# Minibinder substitutions at the TsaE interface

The target was the bacterial tRNA threonylcarbamoyladenosine biosynthesis protein TsaE.

Target sequence: MTWSLVSKSVEETVSVGKKLGTLLQGGDFVALQGELGAGKTQLAKGIAEGLGVDPSIPVTSPTYTLLNVYSGRLPFYHFDLYRLHGGQDLLDLGFDEYFHGDGICLVEWAERLQEMLPDDYLLITMSHVGDDCRSLSFTSSGSRGEQLIRLLMDDDNEKMF

Starting minibinder sequence: MTERERILRRRRLAAVERLLGRLDRAVREGDDERAEDALVKLLFLIRQMLARGHDDEAAAAAVRRIEEILSQ

Every structure and effect reported here was computed by prediction, not measured.

## The surface around target Asp89 and Leu93

Taken alone, the L45Y mutant was predicted to bind far less tightly than the starting design, which served as the baseline. Leu45, on binder helix 2, had rested against target Leu93, and with tyrosine there the binder could not be placed reliably on the target. The larger, more polar ring may not have fitted, but there were no dependable contacts to confirm this.

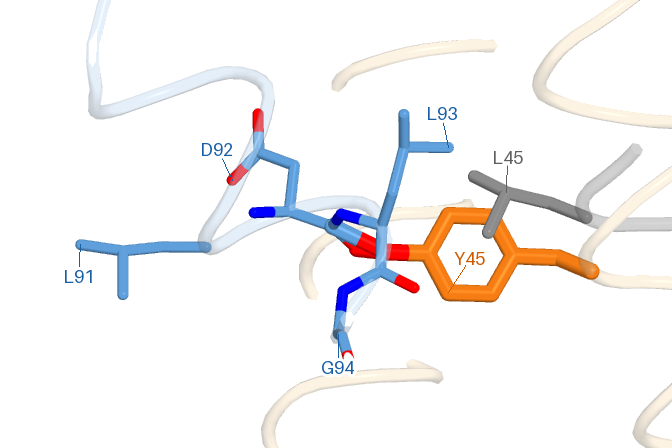
L45Y is shown with the old side chain in gray, the new one in orange, and target Leu91, Asp92, Leu93 and Gly94 in blue. These views use one predicted model apiece and draw its polar contacts as dashes; the description keeps to bonds found in a majority of the models.

The R18V/K41R pair was expected to weaken the complex greatly. Arg18, on binder helix 1, had formed a salt bridge with target Asp92. Lys41, on helix 2, had paired with target Asp89, lain against Arg83 and Leu93, and hydrogen-bonded to the Arg83 backbone. Valine removed a positive charge, while arginine kept one on a bulkier group. The mutant gave no trustworthy bound arrangement, and the loss could not be assigned to either substitution.

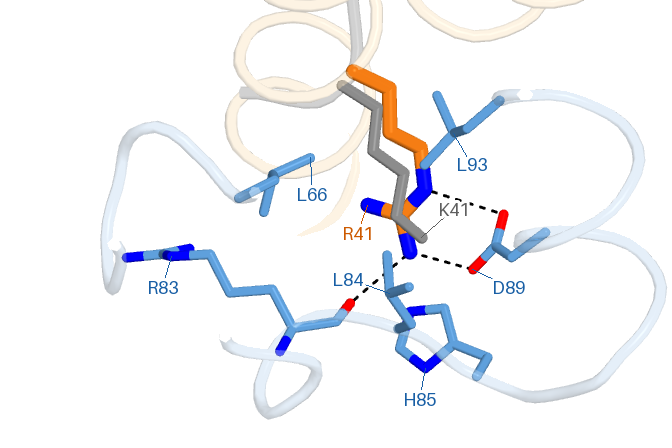
K41R is shown among target Leu66, Arg83, Leu84, His85, Asp89 and Leu93.

Our calculations indicated that R18Y/R22Y disfavored complex formation relative to the baseline. These helix 1 arginines had formed salt bridges with target Asp92 and Asp89, respectively, and neither tyrosine kept a lasting contact. Neutral rings were probably poor replacements for long, positive side chains over this acidic surface.

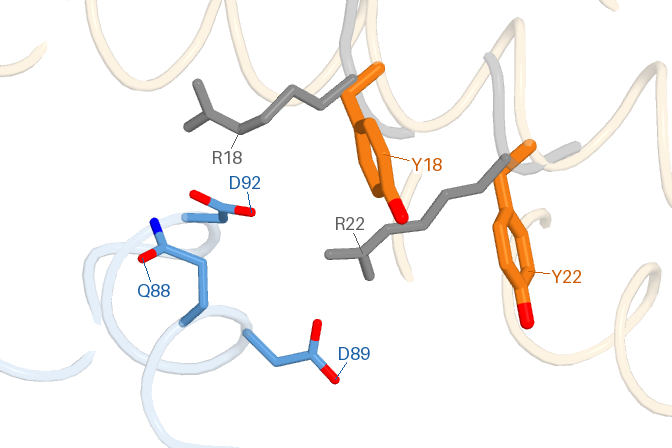
R18Y and R22Y are shown near target Gln88, Asp89 and Asp92.

The sequence containing K41F was predicted to bind more tightly, and it became the baseline. Binder Phe41 gave up the lysine's salt bridge and backbone hydrogen bond, but stayed against target Arg83 and Leu93 and also packed against Leu66, Leu84 and Asp89. With so many leucines around the site, burying a hydrophobic ring seemed to be worth more than the polar bonds it replaced.

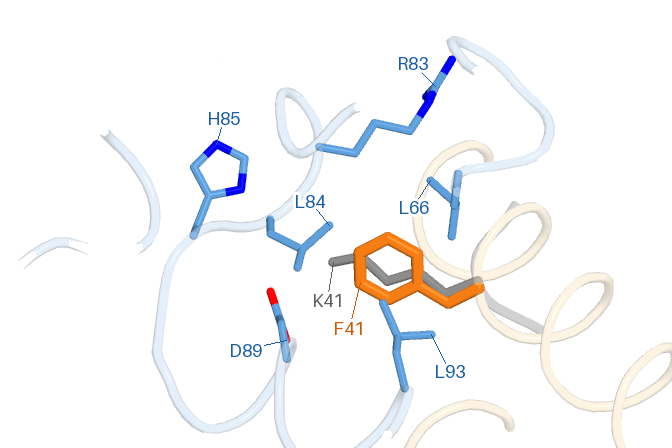
K41F is shown among target Leu66, Arg83, Leu84, Asp89 and Leu93.

## Along binder helix 1

Binding was examined for L8Y/G21A, and the result was a predicted gain over the baseline, so both substitutions were carried forward with K41F. Binder Leu8 had leaned on target Glu97, whereas Tyr8 lay against both Asp96 and Glu97 and hydrogen-bonded to Asp96. On helix 2, binder Gln48 gained a hydrogen bond to target Tyr98, and binder Arg52 a salt bridge to target Glu97.

Position 21 made no stable contact before or after, although alanine generally supports a helix better than glycine. The tyrosine's contacts and a steadier helix could both have contributed, and this mutant did not separate them.

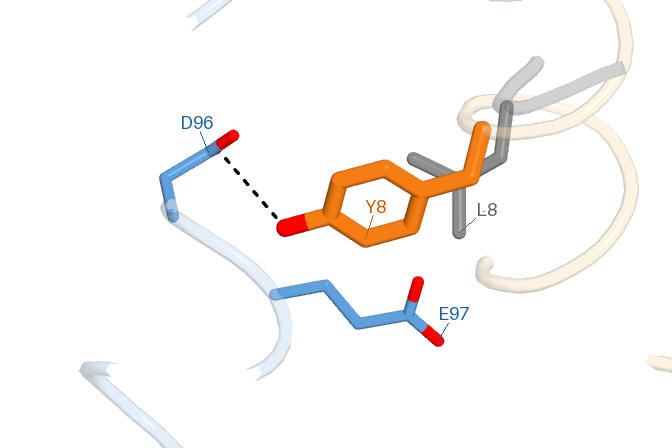
L8Y is shown beside target Asp96 and Glu97.

Added on its own, L19Y was predicted to leave binding about as tight as in the new baseline, and it was not kept. Binder Leu19 had no regular partner on the target, while Tyr19 hydrogen-bonded to target Asp89 and rested on Asp92. The cost of stripping water from these acidic groups may have offset the added contacts.

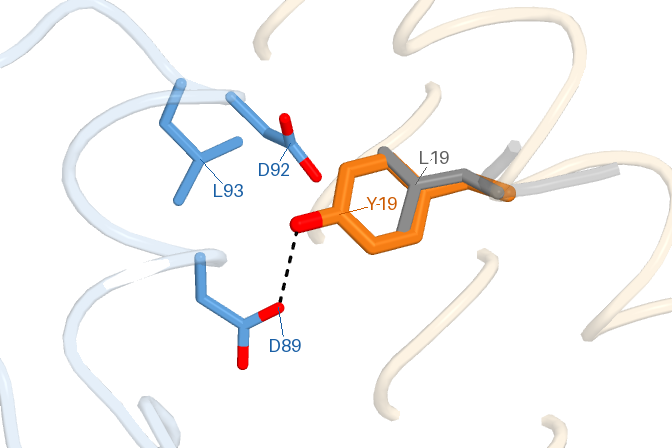
L19Y is shown near target Asp89, Asp92 and Leu93.

E3P was expected to leave the complex essentially unchanged, and the baseline stood. Neither glutamate nor proline engaged the target from binder position 3. Proline usually disrupts helices, but it was probably tolerated so near the start of helix 1, where a backbone amide hydrogen is not needed for helical bonding.

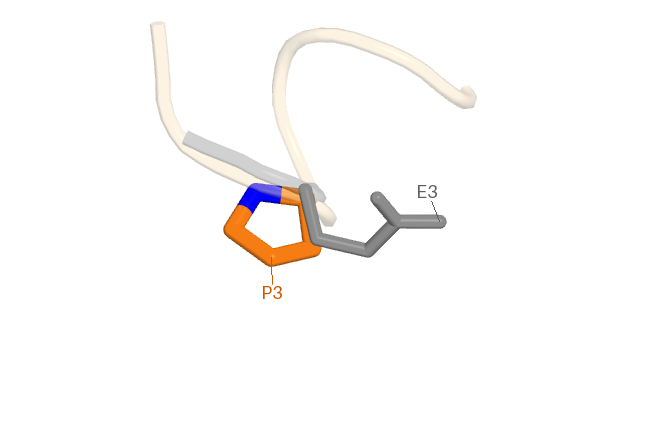
E3P is shown with no target residue close enough to be drawn.

## The patch around target Leu66 and the rim at Asp92

Our calculations indicated that F44V disfavored complex formation. Phe44, on binder helix 2, had covered a hydrophobic patch of target Leu66, Leu67, Leu93 and Phe95, and valine no longer reached Leu67. Binder Gln48 gained a hydrogen bond to the target Leu93 backbone and packing against Tyr98, but these apparently did not make up for the smaller side chain.

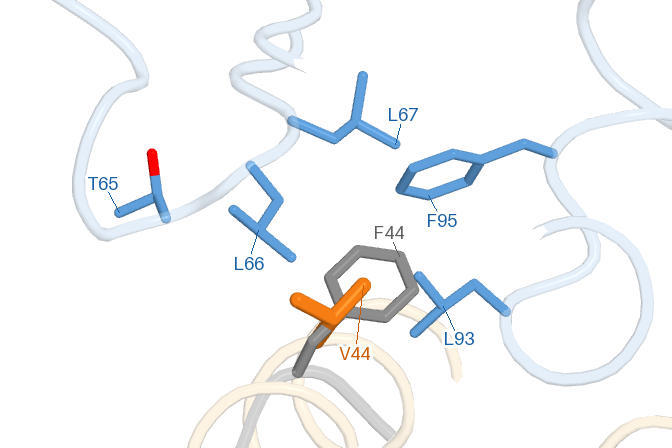
F44V is shown against target Thr65, Leu66, Leu67, Leu93 and Phe95.

The sequence containing A15E was modelled as binding far more loosely than the baseline. Ala15, on binder helix 1, had sat directly against target Asp92. Glutamate still touched that residue but brought a negative charge close to it, making repulsion a likely cause. Binder Arg22 and Phe41 also lost their contacts with target Asp89, while binder Arg47 gained packing against target Thr65.

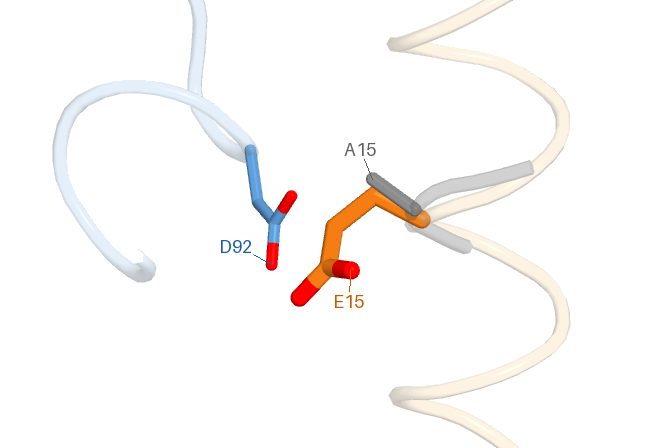
A15E is shown beside target Asp92.

For R34E/Q48E, the computed result was approximate parity with the baseline, and neither helix 2 substitution was kept. Binder position 34 had no persistent target contact with either charge. Glu48 preserved the glutamine's hydrogen bond to target Tyr98 and also packed against it. Both side chains can accept a bond from a tyrosine hydroxyl, which may explain the tolerance.

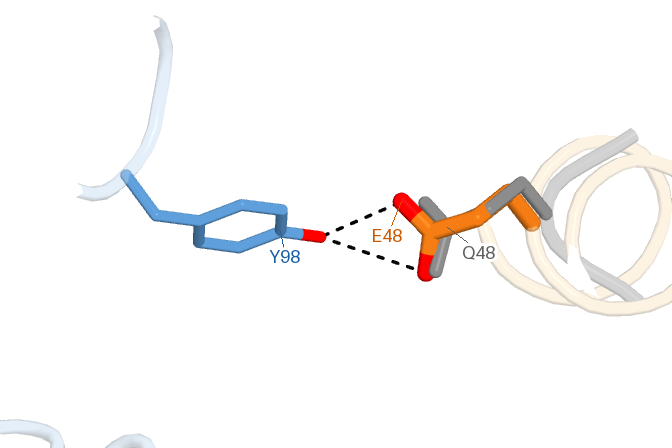
Q48E is shown beside target Tyr98.

Taken as a whole, the R34E/V40I mutant was predicted to bind about as tightly as the baseline, and it was set aside. Glu34 again found no partner on the target. Val40, on binder helix 2, had packed against target Leu66 and Arg83, and isoleucine kept both while extending to Tyr64. The site appeared to accept a slightly larger aliphatic group without a clear benefit.

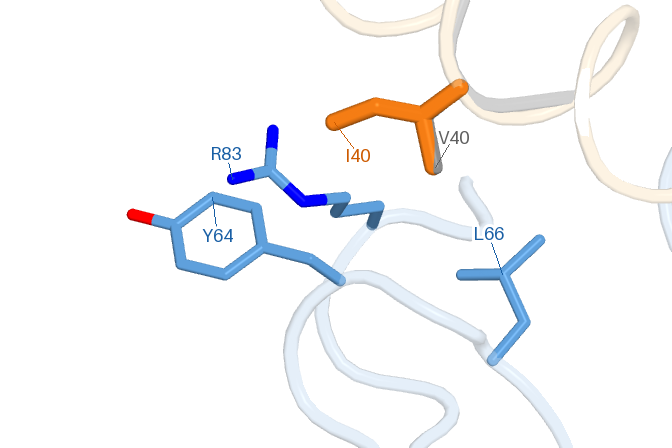
V40I is shown with target Tyr64, Leu66 and Arg83.

A15G was expected to weaken the complex relative to the baseline. Without the alanine methyl group, binder position 15 only grazed target Asp92, and glycine may also have loosened helix 1. Together with A15E, this suggested that the position suited a small, uncharged side chain that still reached the target.

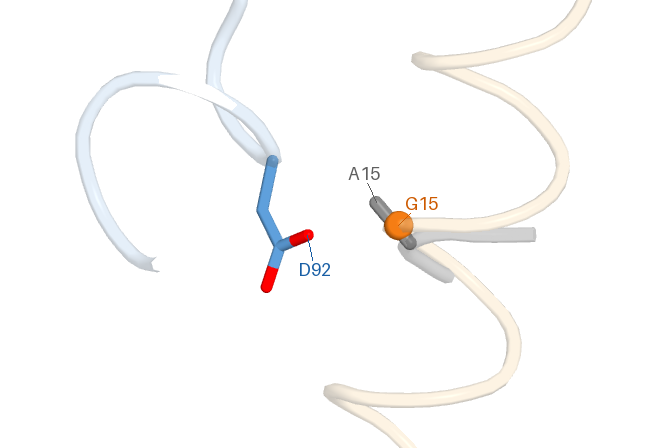
A15G is shown next to target Asp92.

Our calculations indicated that R18K/F41Y made complex formation less favorable. Binder Lys18 kept the salt bridge to target Asp92 and packed against it. Tyr41 retained the ring's contacts with target Leu66, Leu84, Asp89 and Leu93, exchanged packing against Arg83 for a hydrogen bond to its backbone, and also hydrogen-bonded to Asp89. Burying a hydroxyl may have cost more than those bonds returned, although this mutant alone could not show which substitution was responsible.

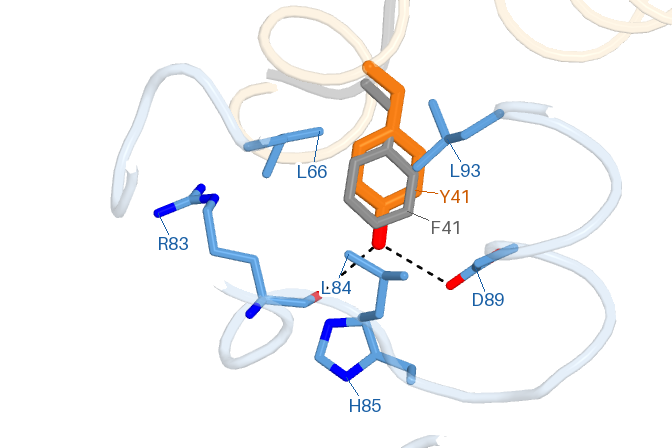
F41Y is shown among target Leu66, Arg83, Leu84, Asp89 and Leu93.

The sequence containing E33Q/V40I bound with about the same predicted tightness as the baseline and was not carried forward. Glu33, on binder helix 2, had made no sustained contact, and glutamine only brushed target Arg83. Binder Ile40 again added target Tyr64 to its contacts with Leu66 and Arg83, and again no advantage was evident.

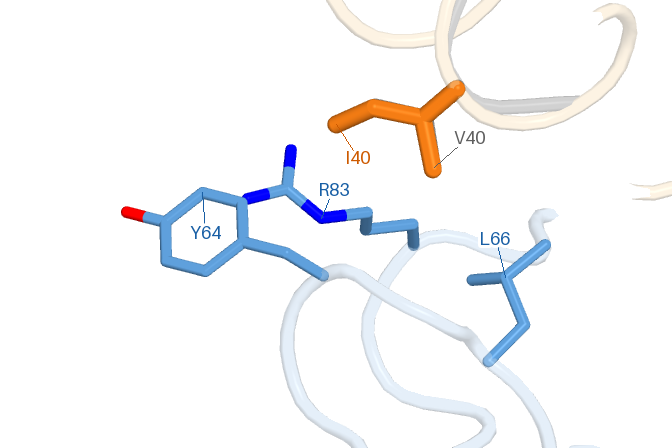
V40I is shown against target Tyr64, Leu66 and Arg83.

## The acidic edge and the helix 2 face

Binding was examined for Y8N/V40H, and the result was a large predicted loss relative to the baseline. Binder Asn8 lost the tyrosine's hold on target Asp96 and scarcely reached Glu97. His40 lay against target Tyr64 and Arg83 but gave up Leu66. The links from binder Gln48 to target Tyr98 and from binder Arg52 to target Glu97 disappeared, though binder Glu36 gained packing against target Arg83. Shorter reach at position 8, greater polarity at position 40, or both could have caused the loss.

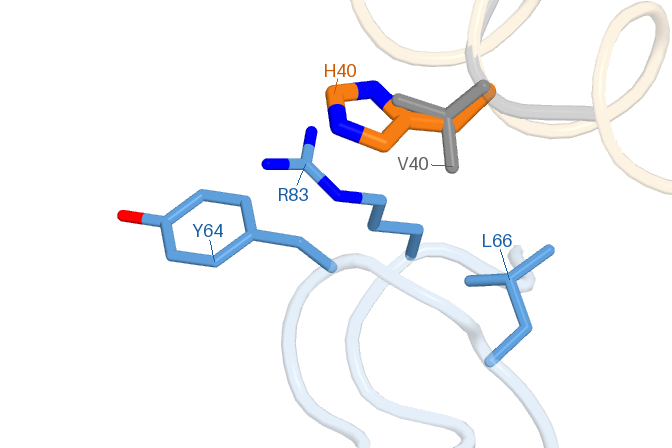
V40H is shown with target Tyr64, Leu66 and Arg83.

Taken alone, the F44R mutant was predicted to bind far less tightly than the baseline. Binder Arg44 hydrogen-bonded to the backbone of target Thr65 and still touched Leu67 and Phe95, but lost Leu66 and Leu93. Binder Gln48 and Arg52 again lost their bonds to the target. Like valine, arginine covered less of the hydrophobic patch, and placing a charge there probably added to the penalty.

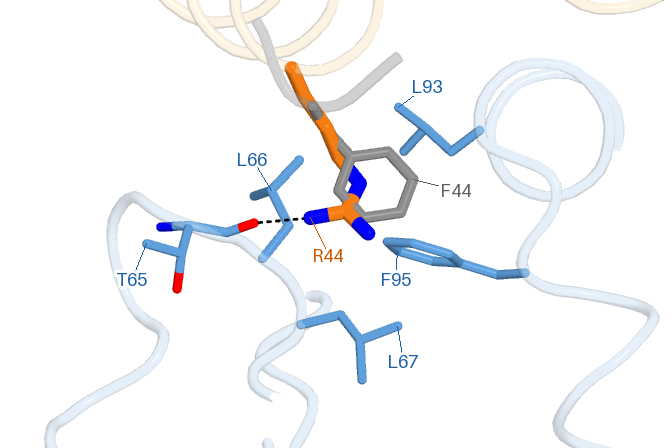
F44R is shown with target Thr65, Leu66, Leu67, Leu93 and Phe95.

The Y8I/V40I pair was expected to weaken the complex. Binder Ile8 made only glancing contact with target Glu97 and none with Asp96, while Ile40 met target Tyr64, Leu66 and Arg83 as before. Since V40I had been tolerated in both earlier pairings, removal of the Tyr8 ring and hydroxyl was the likelier cause.

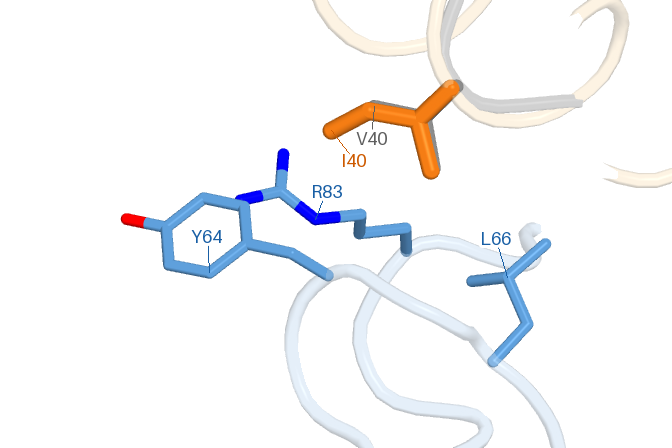
V40I is shown beside target Tyr64, Leu66 and Arg83.

Our calculations indicated that Y8D disfavored complex formation. Binder Asp8 lost the tyrosine's packing and hydrogen bond and set a negative charge near target Glu97. Binder Arg11 also lost its hydrogen bond to the target Leu91 backbone, and the bonds from binder Gln48 and Arg52 were gone. This single substitution showed that position 8 mattered in the predictions, probably through some mix of lost contact and repulsion.

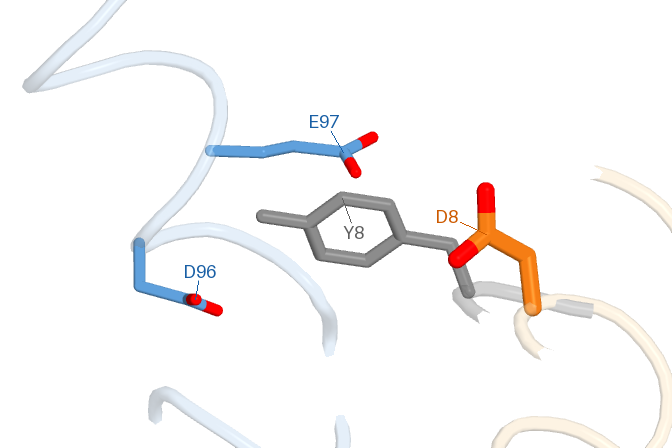
Y8D is shown near target Asp96 and Glu97.

The sequence containing R18K was predicted to bind with roughly unchanged tightness, and the baseline kept its arginine. Binder Lys18 maintained the salt bridge to target Asp92 and lay against it, so either positive side chain appeared adequate. This pointed to F41Y as the likely source of the loss in R18K/F41Y.

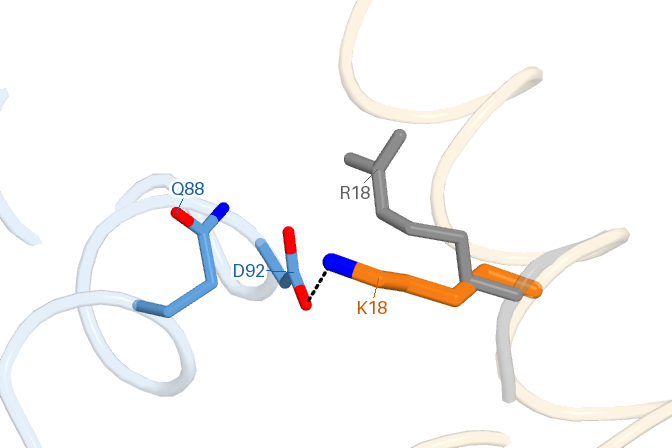
R18K is shown with target Gln88 and Asp92.

## The whole interface

The best design carried L8Y/G21A/K41F. It had a confidently modelled interface and was predicted to bind far better than the starting design.

Final sequence: MTERERIYRRRRLAAVERLLARLDRAVREGDDERAEDALVFLLFLIRQMLARGHDDEAAAAAVRRIEEILSQ

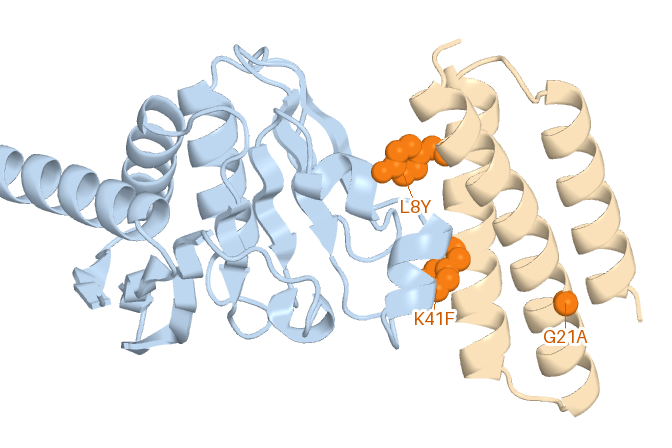
The final complex is shown with the target in pale blue, the binder in pale orange, and the L8Y/G21A/K41F side chains as orange spheres.

The predictions favored a hydrophobic center on binder helix 2. Phe41 and Phe44 together covered target Leu66, Leu67, Leu84, Leu93 and Phe95, flanked by leucine at binder position 45 and valine or isoleucine at position 40. At the edges of this face, binder Glu36 and Asp37 paired with target Arg83, binder Gln48 with target Tyr98, and binder Arg52 with target Glu97, although none of these binder residues was substituted alone.

On helix 1, the predictions favored side chains that complemented the target's acidic rim: tyrosine at position 8 against Asp96 and Glu97, alanine at position 15 against Asp92, and positive charges facing the aspartates. These charges came from binder Arg11 at target Asp96, Arg18 or Lys18 at Asp92, and Arg22 at Asp89. Any separate contribution from binder Ala21 remained unknown.

The predictions argued against acidic residues at binder positions 8 and 15, glycine at 15, a small or charged residue at 44, and tyrosine at 45. Paired substitutions also cautioned against removing the charges at 18 and 22, shortening residue 8, or adding a hydroxyl to Phe41. Extra hydrogen bonds did not reliably improve predicted binding, which fared best with the target's leucine patch well covered and the surrounding charges matched.